Interviewer: The target is an ANTAR domain-containing protein from Streptomyces.

Its sequence: MRPPRPEAARLAYYLARHHDGPGSVAAACRAALQAPCSVGLTLAADAALARRISLCCDGPLADTGETLQINLGEGPCVQALQQHASVLADDLADLGTTRLWPLFAGEAQVRGIHAAFALPAASHPRFADRAGIVLSLYRDRSGPLSPADQHTARIHLEAAQLLLQAACTSAPEDDPPFLHFTPPQAVVHQAVGVIIQRHHLSADHALDRLRAHAHSRGIDLSDLAHAVVHEGLTLPD

The starting nanobody: QVQLVESGGGLVQAGGSLRLSCAASGSISGVLGMGWYRQAPGKQRELVAAIFSDDEIIYADSVKGRFTLSRDNAKNTVYLQMNSLKPEDTAVYYCNVLKDTFYWGQGTQVTVSS

In silico complex, binder last:
Amino acid sequence: MRPPRPEAARLAYYLARHHDGPGSVAAACRAALQAPCSVGLTLAADAALARRISLCCDGPLADTGETLQINLGEGPCVQALQQHASVLADDLADLGTTRLWPLFAGEAQVRGIHAAFALPAASHPRFADRAGIVLSLYRDRSGPLSPADQHTARIHLEAAQLLLQAACTSAPEDDPPFLHFTPPQAVVHQAVGVIIQRHHLSADHALDRLRAHAHSRGIDLSDLAHAVVHEGLTLPD
Amino acid sequence: QVQLVESGGGLVQAGGSLRLSCAASGSISGVLGMGWYRQAPGKQRELVAAIFSDDEIIYADSVKGRFTLSRDNAKNTVYLQMNSLKPEDTAVYYCNVLKDTFYWGQGTQVTVSS
């Protein structure tokens, strides 16, 4: 892993003054971009990409874009993590793009998202094969992300990596960085555990079952997960 | 590998002063930043002050005007002069160096009594 750029190091120290780990990165990135974008930052907390947690969002499209990908289990964020390379989807109406994530592309366009860009990185050098982060940009019109804005996004992604490392409160060798964040939505992982036990499924199959049910009923994945964990809801076989 | 040696912590009465020092050694070429974080019981680790490779210094708002960070380039050492100490400044203070990742010292306890 190459060292962070001086710009990213400086940004990381400035944002660290706010005591929320990488929680300020989305707003800082959005303010620094030349073209208007909404910005999201997602932590993928295991190698199976089964646990994805939104760390921050800024802009009118960001929560929608992040939530759709988490709920659907597909999209540019998932692809970027799997291929360890940026996904730059200039036009979500493009047929090549819809082939790879057809549900996301359709749902995103209905909600006003017409371009999406995902830049991945490891969450921590010692956990590079176990956890990653993605900085995602969303726009309400098609078109490429300029080289200047790609640079800005990459600097903020590198700062997010540093802030994740800085937020660790235990010995770095033993713990994944995400154990020391208070993620806003842990209930999905709890629901997966319930479904594993009840239906004797793998974690991936349990998560897929949960996602499929949320999508078919048109409800938010975290709301369904809350019902499974706290209200006794059982999924059909 | 980067090794960090901290010193200067201790117990002090409110309004008093302490000077922390941190010496960096080992593979220290390419260091991008060096400074101090602190962690009070039950709280997240927070930035106190840092100096970058271009000599810019930043401070947390809560310590601005009271704490001064300086660096001795010949010794690869940073110093944190802490004046007008308050009970809220009680924490374990960690030196850090940013290179390819953060490297942390073992921490030194600062306790400010009323």
């Amino acid at each position: 892993m190459r060292p962070p750029r001086p710009e990213a190091a400086r940004l990381a120290y400035y944002l660290a003054r706010h005591h929320d780990g990488p929680g300020s990165v989305a707003a800082a990135c959005r303010a620094a971009l030349q073209a208007p974008c909404s910005v999201g930052l997602t932590l993928a907390a295991d190698a199976a990409l089964a646990r994805r947690i939104s760390l921050c969002c800024d802009g009118p499209l960001a929560d929608t874009g992040e939530t759709l990908q988490i709920n659907l289990g597909e999209g540019p964020c998932v692809q970027a993590l799997q291929q360890h390379a940026s996904v730059l989807a200039d036009d979500l109406a493009d047929l090549g793009t819809t082939r790879l994530w057809p549900l996301f592309a359709g749902e995103a366009q209905v909600r006003g998202i017409h371009a999406a860009f995902a830049l991945p990185a490891a969450s921590h050098p010692r956990f590079a094969d176990r956890a990653g982060i993605v900085l995602s940009l969303y726009r309400d019109r098609s078109g490429p992300l300029s080289p200047a804005d790609q640079h800005t996004a990459r600097i903020h992604l590198e700062a997010a990596q540093l802030l994740l490392q800085a937020a660790c409160t235990s010995a770095p060798e033993d713990d994944p960085p995400f154990l020391h964040f208070t993620p806003p939505q842990a209930v999905v992982h709890q629901a997966v555990g319930v479904i594993i036990q009840r239906h004797h499924l793998s974690a991936d199959h349990a998560l897929d079952r949960l996602r499929a049910h949320a999508h078919s009923r048109g409800i938010d994945l975290s709301d369904l997960a809350h019902a499974v964990v706290h209200e006794g809801l059982t999924l059909p076989d | 590998q980067v090794q960090l040696v901290e010193s200067g912590g201790g117990l002090v009465q409110a309004g008093g002063s302490l000077r922390l020092s941190c010496a960096a050694s080992g593979s220290i070429s390419g260091v991008l930043g060096m400074g101090w974080y602190r962690q009070a019981p039950g709280k997240q680790r927070e930035l106190v002050a840092a100096i970058f490779s271009d000599d810019e210094i930043i401070y947390a708002d809560s310590v601005k005007g009271r704490f001064t960070l300086s660096r001795d380039n010949a010794k690869n050492t940073v110093y944190l002069q802490m004046n007008s100490l308050k009970p809220e400044d009680t924490a374990v203070y960690y030196c850090n160096v940013l290179k390819d990742t953060f490297y942390w010292g073992q921490g030194t306890q600062v306790t400010v009594s009323s």

All structures and binding outcomes here are computed predictions, not measurements.

How would you classify F52A, numbering sequentially along each chain: affinity-enhancing, affinity-reducing or neutral?

Designer: Neutral, by prediction, so the starting design remains the parent, the one we build on. In the binder's CDR2, F52 rests against target R10 and Y13. Alanine keeps only R10, while binder T101 picks up target A166 and T169. The ring seems dispensable, or its loss is offset elsewhere.

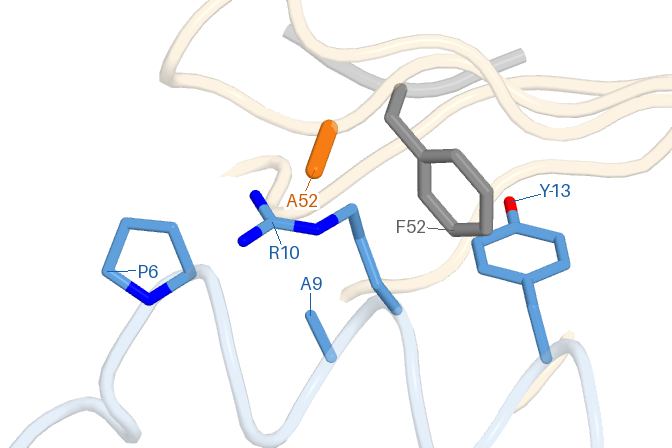
F52A near target P6, A9, R10 and Y13, with the old side chain gray, the new one orange and target residues blue. These views use one predicted model apiece and draw its polar contacts as dashes; the text goes by what most predictions agree on, which may be fewer bonds.

Interviewer: Would F52W+D100I be a stronger or a weaker candidate?

Designer: Far weaker, the prediction suggests, with no reliable binding pose. Tryptophan may crowd target R10 and Y13, while isoleucine removes a CDR3 charge that only grazes target P3 and P4. Either mutation could be responsible.

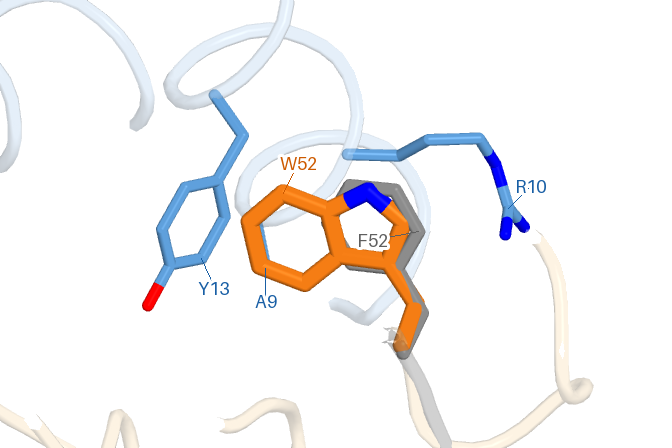
F52W, overlaid on the parent's pose, beside target A9, R10 and Y13.

Interviewer: Should Y59F+L98R bind worse than the parent?

Designer: Yes, it is predicted to bind far worse, and its placement is uncertain. In the parent, CDR2's Y59 just brushes target R17, whereas CDR3's L98 nestles against target A9, Y13 and L162. I suspect the charge entering that hydrophobic patch, though this pair cannot separate the effects.

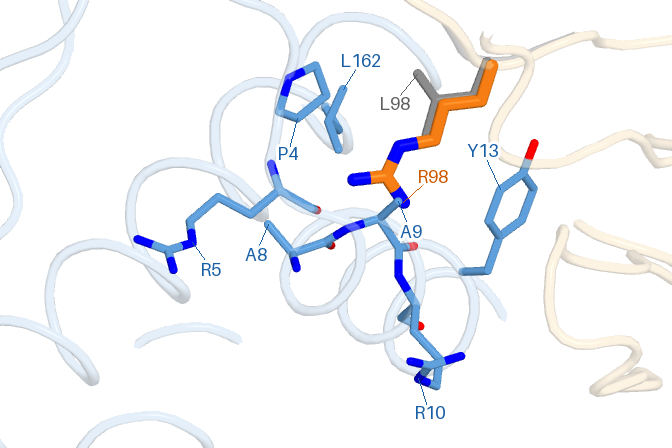
L98R, overlaid on the parent's pose, with target residues including A9, Y13 and L162.

Interviewer: Relative to the parent, is M34L+Y59F tighter or looser?

Designer: Neither; modelled affinity is about level, and the parent stays. The binder shifts, and CDR1 position 34 goes from skimming target Y13 to making a backbone hydrogen bond with it. Binder position 59 loses its faint touch on target R17, so its hydroxyl appears unnecessary.

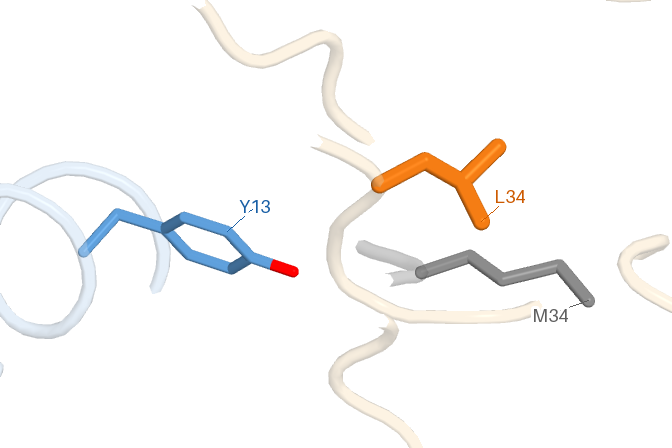
M34L beside target Y13.

Interviewer: Should I expect L98R alone to boost binding?

Designer: No, expect a steep decline, with no convincing pose. This mutation is enough to account for the earlier Y59F+L98R result. Leucine suits the nonpolar surface of target A9, Y13 and L162, where the longer arginine would probably bury a charge without a partner.

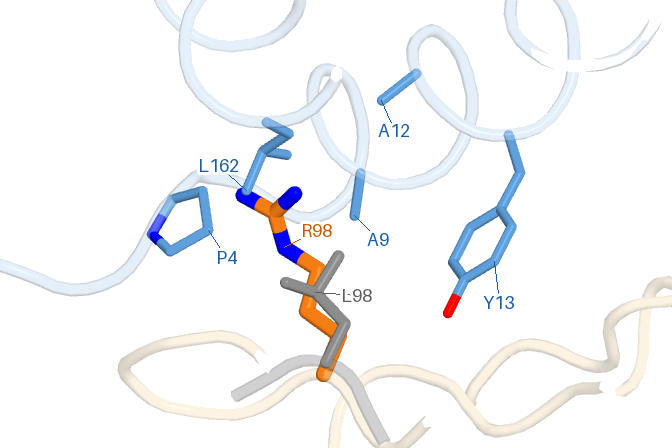
L98R, overlaid on the parent's pose, among target P4, A9, A12, Y13 and L162.

Interviewer: I'm deciding whether to order I58F. Does it bind better or worse?

Designer: Worse; predicted binding drops. I58 in CDR2 leans on target Y13, but phenylalanine finds no lasting contact. The binder moves, and its L98 loses target L162. Despite some new contacts elsewhere, the ring seems to fit less well than the compact, branched isoleucine.

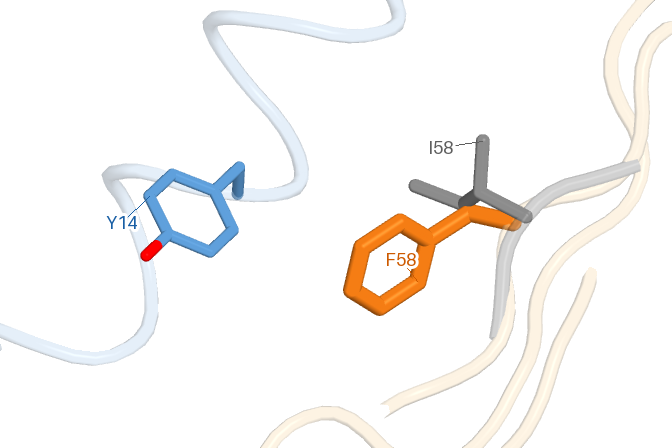
I58F near target Y14, with the parent overlaid on the new pose.

Interviewer: How would you classify the effect of D55G on affinity?

Designer: Enhancing, in the prediction, so this becomes the parent. Neither residue at this CDR2 position holds on to the target. Nearby, binder F52 gains target Y14, while binder L32 and Y37 lose target P4 and A16, respectively. Glycine may let the loop turn more easily, but the contacts alone don't explain the gain.

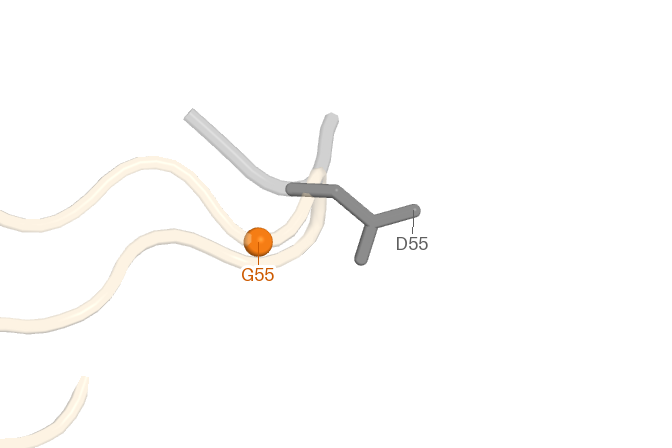
D55G, with no target residue close enough to draw.

Interviewer: Would L32F+F102S make a stronger or a weaker binder?

Designer: Much weaker, as modelled, and no clear pose emerges. In the parent, CDR1's L32 touches target A9, and CDR3's F102 covers target Y13, L162 and A166. Small, polar serine would give up much of that cover, although the extra bulk at binder position 32 could also matter.

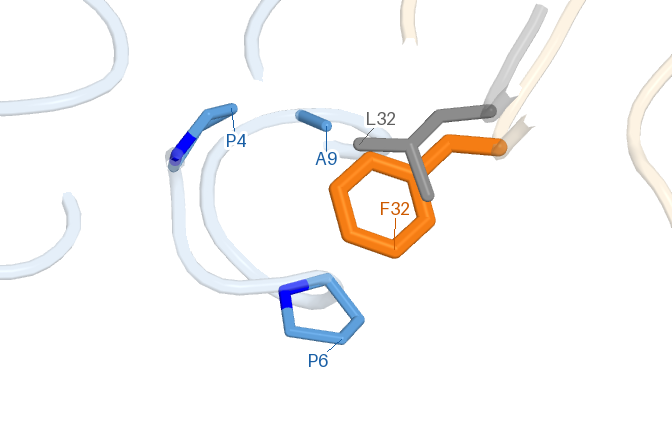
L32F beside target P4, P6 and A9.

Interviewer: In deciding what to keep, should we expect T101P to bind worse than the parent?

Designer: Yes, far worse by prediction, without a dependable pose. T101 in CDR3 hydrogen-bonds to target Q165. Proline removes both the hydroxyl and the backbone amide hydrogen, and its rigid ring may distort the loop that carries binder L98 and F102.

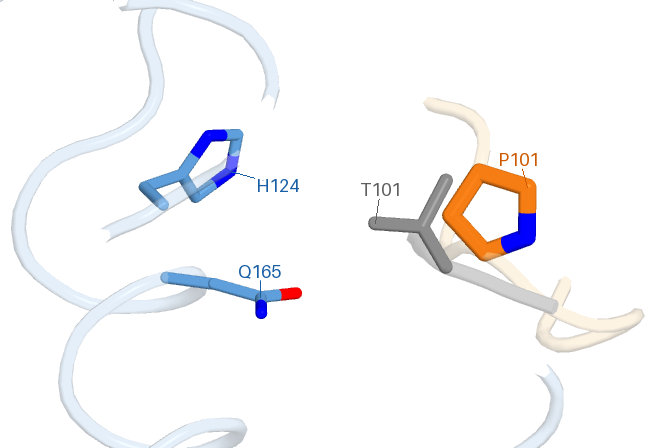
T101P, overlaid on the parent's pose, near target H124 and Q165.

Interviewer: Is G33K a tighter or a looser binder than the parent?

Designer: Much looser, computationally, and it cannot be placed with confidence. G33 in CDR1 sits just within reach of target Y13. There is probably too little room beside that ring for a long, charged lysine.

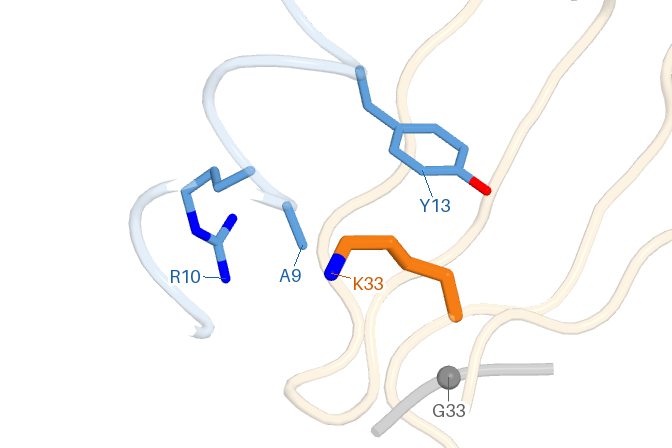
G33K beside target A9, R10 and Y13.

Interviewer: Should I expect a boost from F52W+F102M?

Designer: No, expect a large decline, with no settled pose. The parent's F52 lies against target R10, Y13 and Y14, and its F102 against target Y13, L162 and A166. Tryptophan enlarges one ring, and methionine replaces the other with a flexible chain. Both candidates containing F52W fare badly, but neither isolates it.

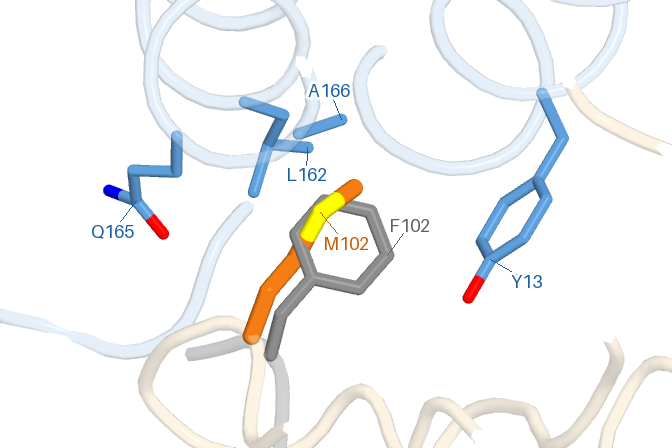
F102M among target Y13, L162, Q165 and A166.

Interviewer: If I order Y59K+D100S, do I get better or worse binding?

Designer: Worse, according to the prediction. Binder position 59 loses its slight contact with target R17, and position 100 drifts from the edge of target P3 and P4 to that of L162 and Q165. The shifted binder gains contacts with target P4 and Y13, but its F52 and E56 both release target Y14. That trade may be costly, though I can't assign it to either mutation.

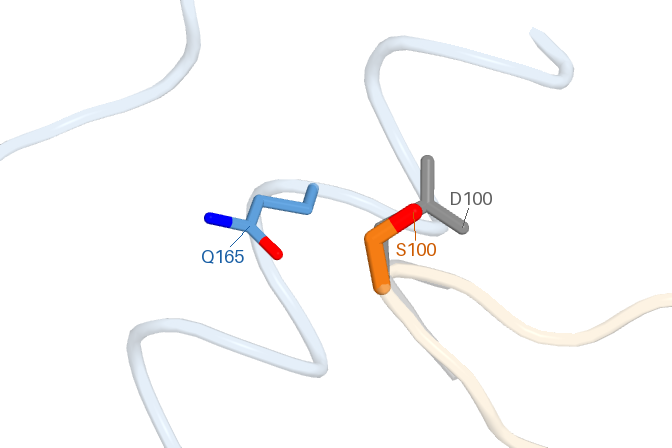
D100S near target Q165, with the parent overlaid on the new pose.

Interviewer: Is G33A affinity-enhancing, affinity-reducing or neutral?

Designer: Strongly enhancing, as computed, and it joins D55G in the parent. Where glycine hardly reaches target Y13, alanine sits against it. Binder Y37 also gains that tyrosine, L32 regains target P4, and D61 hydrogen-bonds to target H18. Binder K64 is no longer near the like charge of target R17, although T101 loses its bond to target Q165. A methyl group plausibly fills a gap too small for lysine.

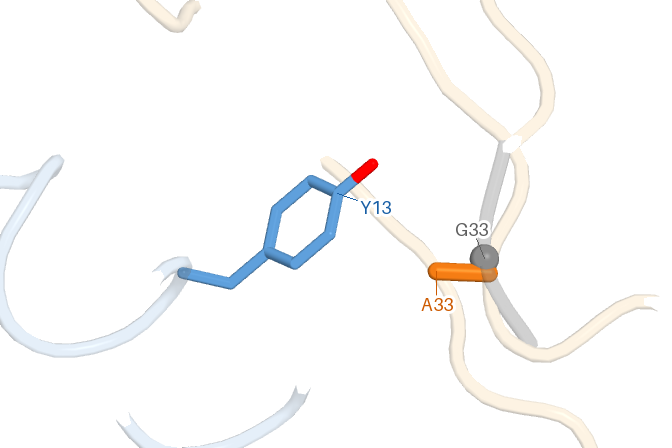
G33A beside target Y13.

Interviewer: Would A33F+L98F be a stronger or a weaker candidate?

Designer: Far weaker is the prediction, with no trustworthy pose. Binder A33 and L98 both meet target Y13, and L98 also reaches target P4, A9 and L162. Both replacements are hydrophobic, so size and shape are the likelier problem: either ring, or both, may overfill the space.

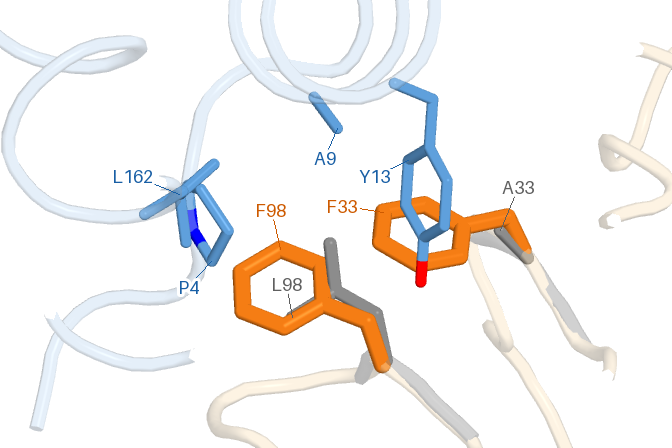
A33F+L98F, overlaid on the parent's pose, with target P4, A9, Y13 and L162.

Interviewer: Should L32F+F102Y bind worse than the parent?

Designer: No, it is predicted to bind better, and both mutations carry forward. Binder F32 keeps target P6 and A9 and exchanges P4 for R10 and Y13. Binder Y102 leaves target Y13 but stays on L162, Q165 and A166. Framework R45 gains hydrogen bonds to the target backbone at A166 and C168, while binder L98 loses target A9 and L162. Neither mutation earns sole credit, but serine now looks the likelier culprit in L32F+F102S.

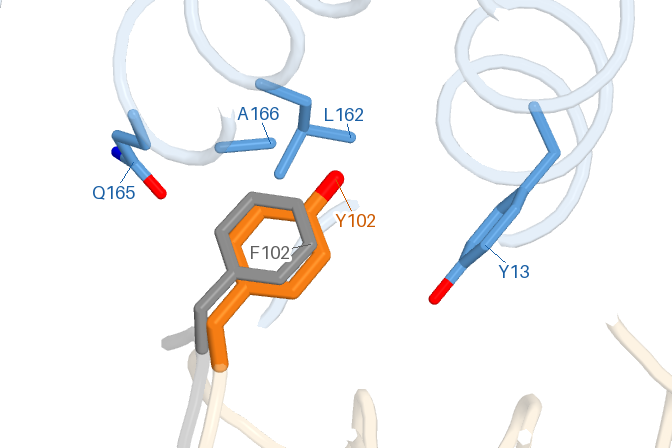
F102Y among target Y13, L162, Q165 and A166.

Interviewer: Relative to that parent, is E56D+Y102I tighter or looser?

Designer: Far looser in the model, which leaves the pose unresolved. E56 in CDR2 forms a salt bridge with target R10, and both touches and hydrogen-bonds to target Y14. Aspartate keeps the charge but may fall short. Isoleucine, meanwhile, removes the flat ring lying over target L162, Q165 and A166. Either loss could explain it.

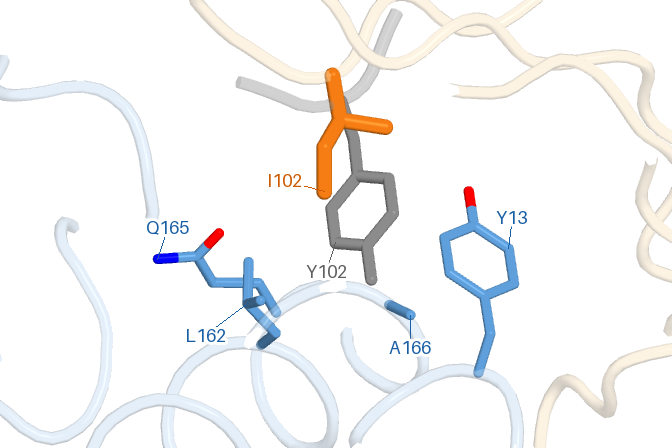
Y102I, overlaid on the parent's pose, near target Y13, L162, Q165 and A166.

Interviewer: Which design comes out best overall?

Designer: The one carrying L32F+G33A+D55G+F102Y. It is predicted to bind far better than the start, with a confidently modelled interface.

Its sequence: QVQLVESGGGLVQAGGSLRLSCAASGSISGVFAMGWYRQAPGKQRELVAAIFSDGEIIYADSVKGRFTLSRDNAKNTVYLQMNSLKPEDTAVYYCNVLKDTYYWGQGTQVTVSS

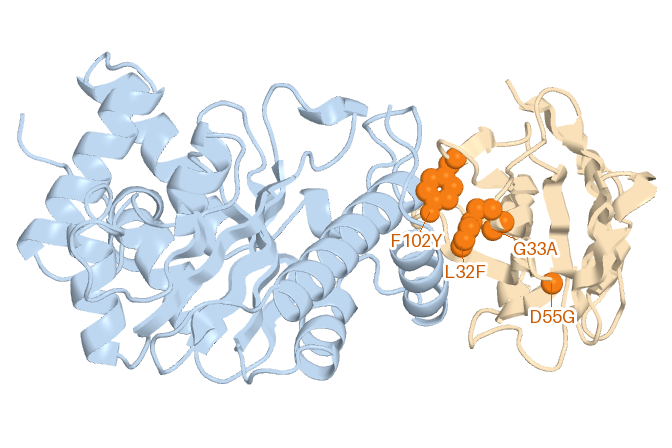
The final complex, with the target pale blue, the binder pale orange and side chains that differ from the start as orange spheres.

Interviewer: What does this target want from a binder?

Designer: The predictions favor a close, mostly hydrophobic fit around Y13, on a target helix. Binder F32, A33, Y37, L47, A50, F52, I58 and L98 surround it, and N96 supplies a hydrogen bond. Size appears decisive, with alanine favored at 33, isoleucine at 58 and leucine at 98, though 52 tolerates losing its ring.

Around that core, they favor phenylalanine at binder 32 together with tyrosine at 102, the latter covering target L162, Q165 and A166. Acidic binder D54 and E56 pair with target R10, with glycine preferred between them, and framework R45 and D61 add hydrogen bonds.

They disfavor long, charged side chains at binder 33 or 98, phenylalanine at 58 and proline at 101. Tryptophan at 52, rings at 33 and 98, a shorter acid at 56 and nonaromatic residues at 102 also look risky, though that evidence comes only from paired mutations.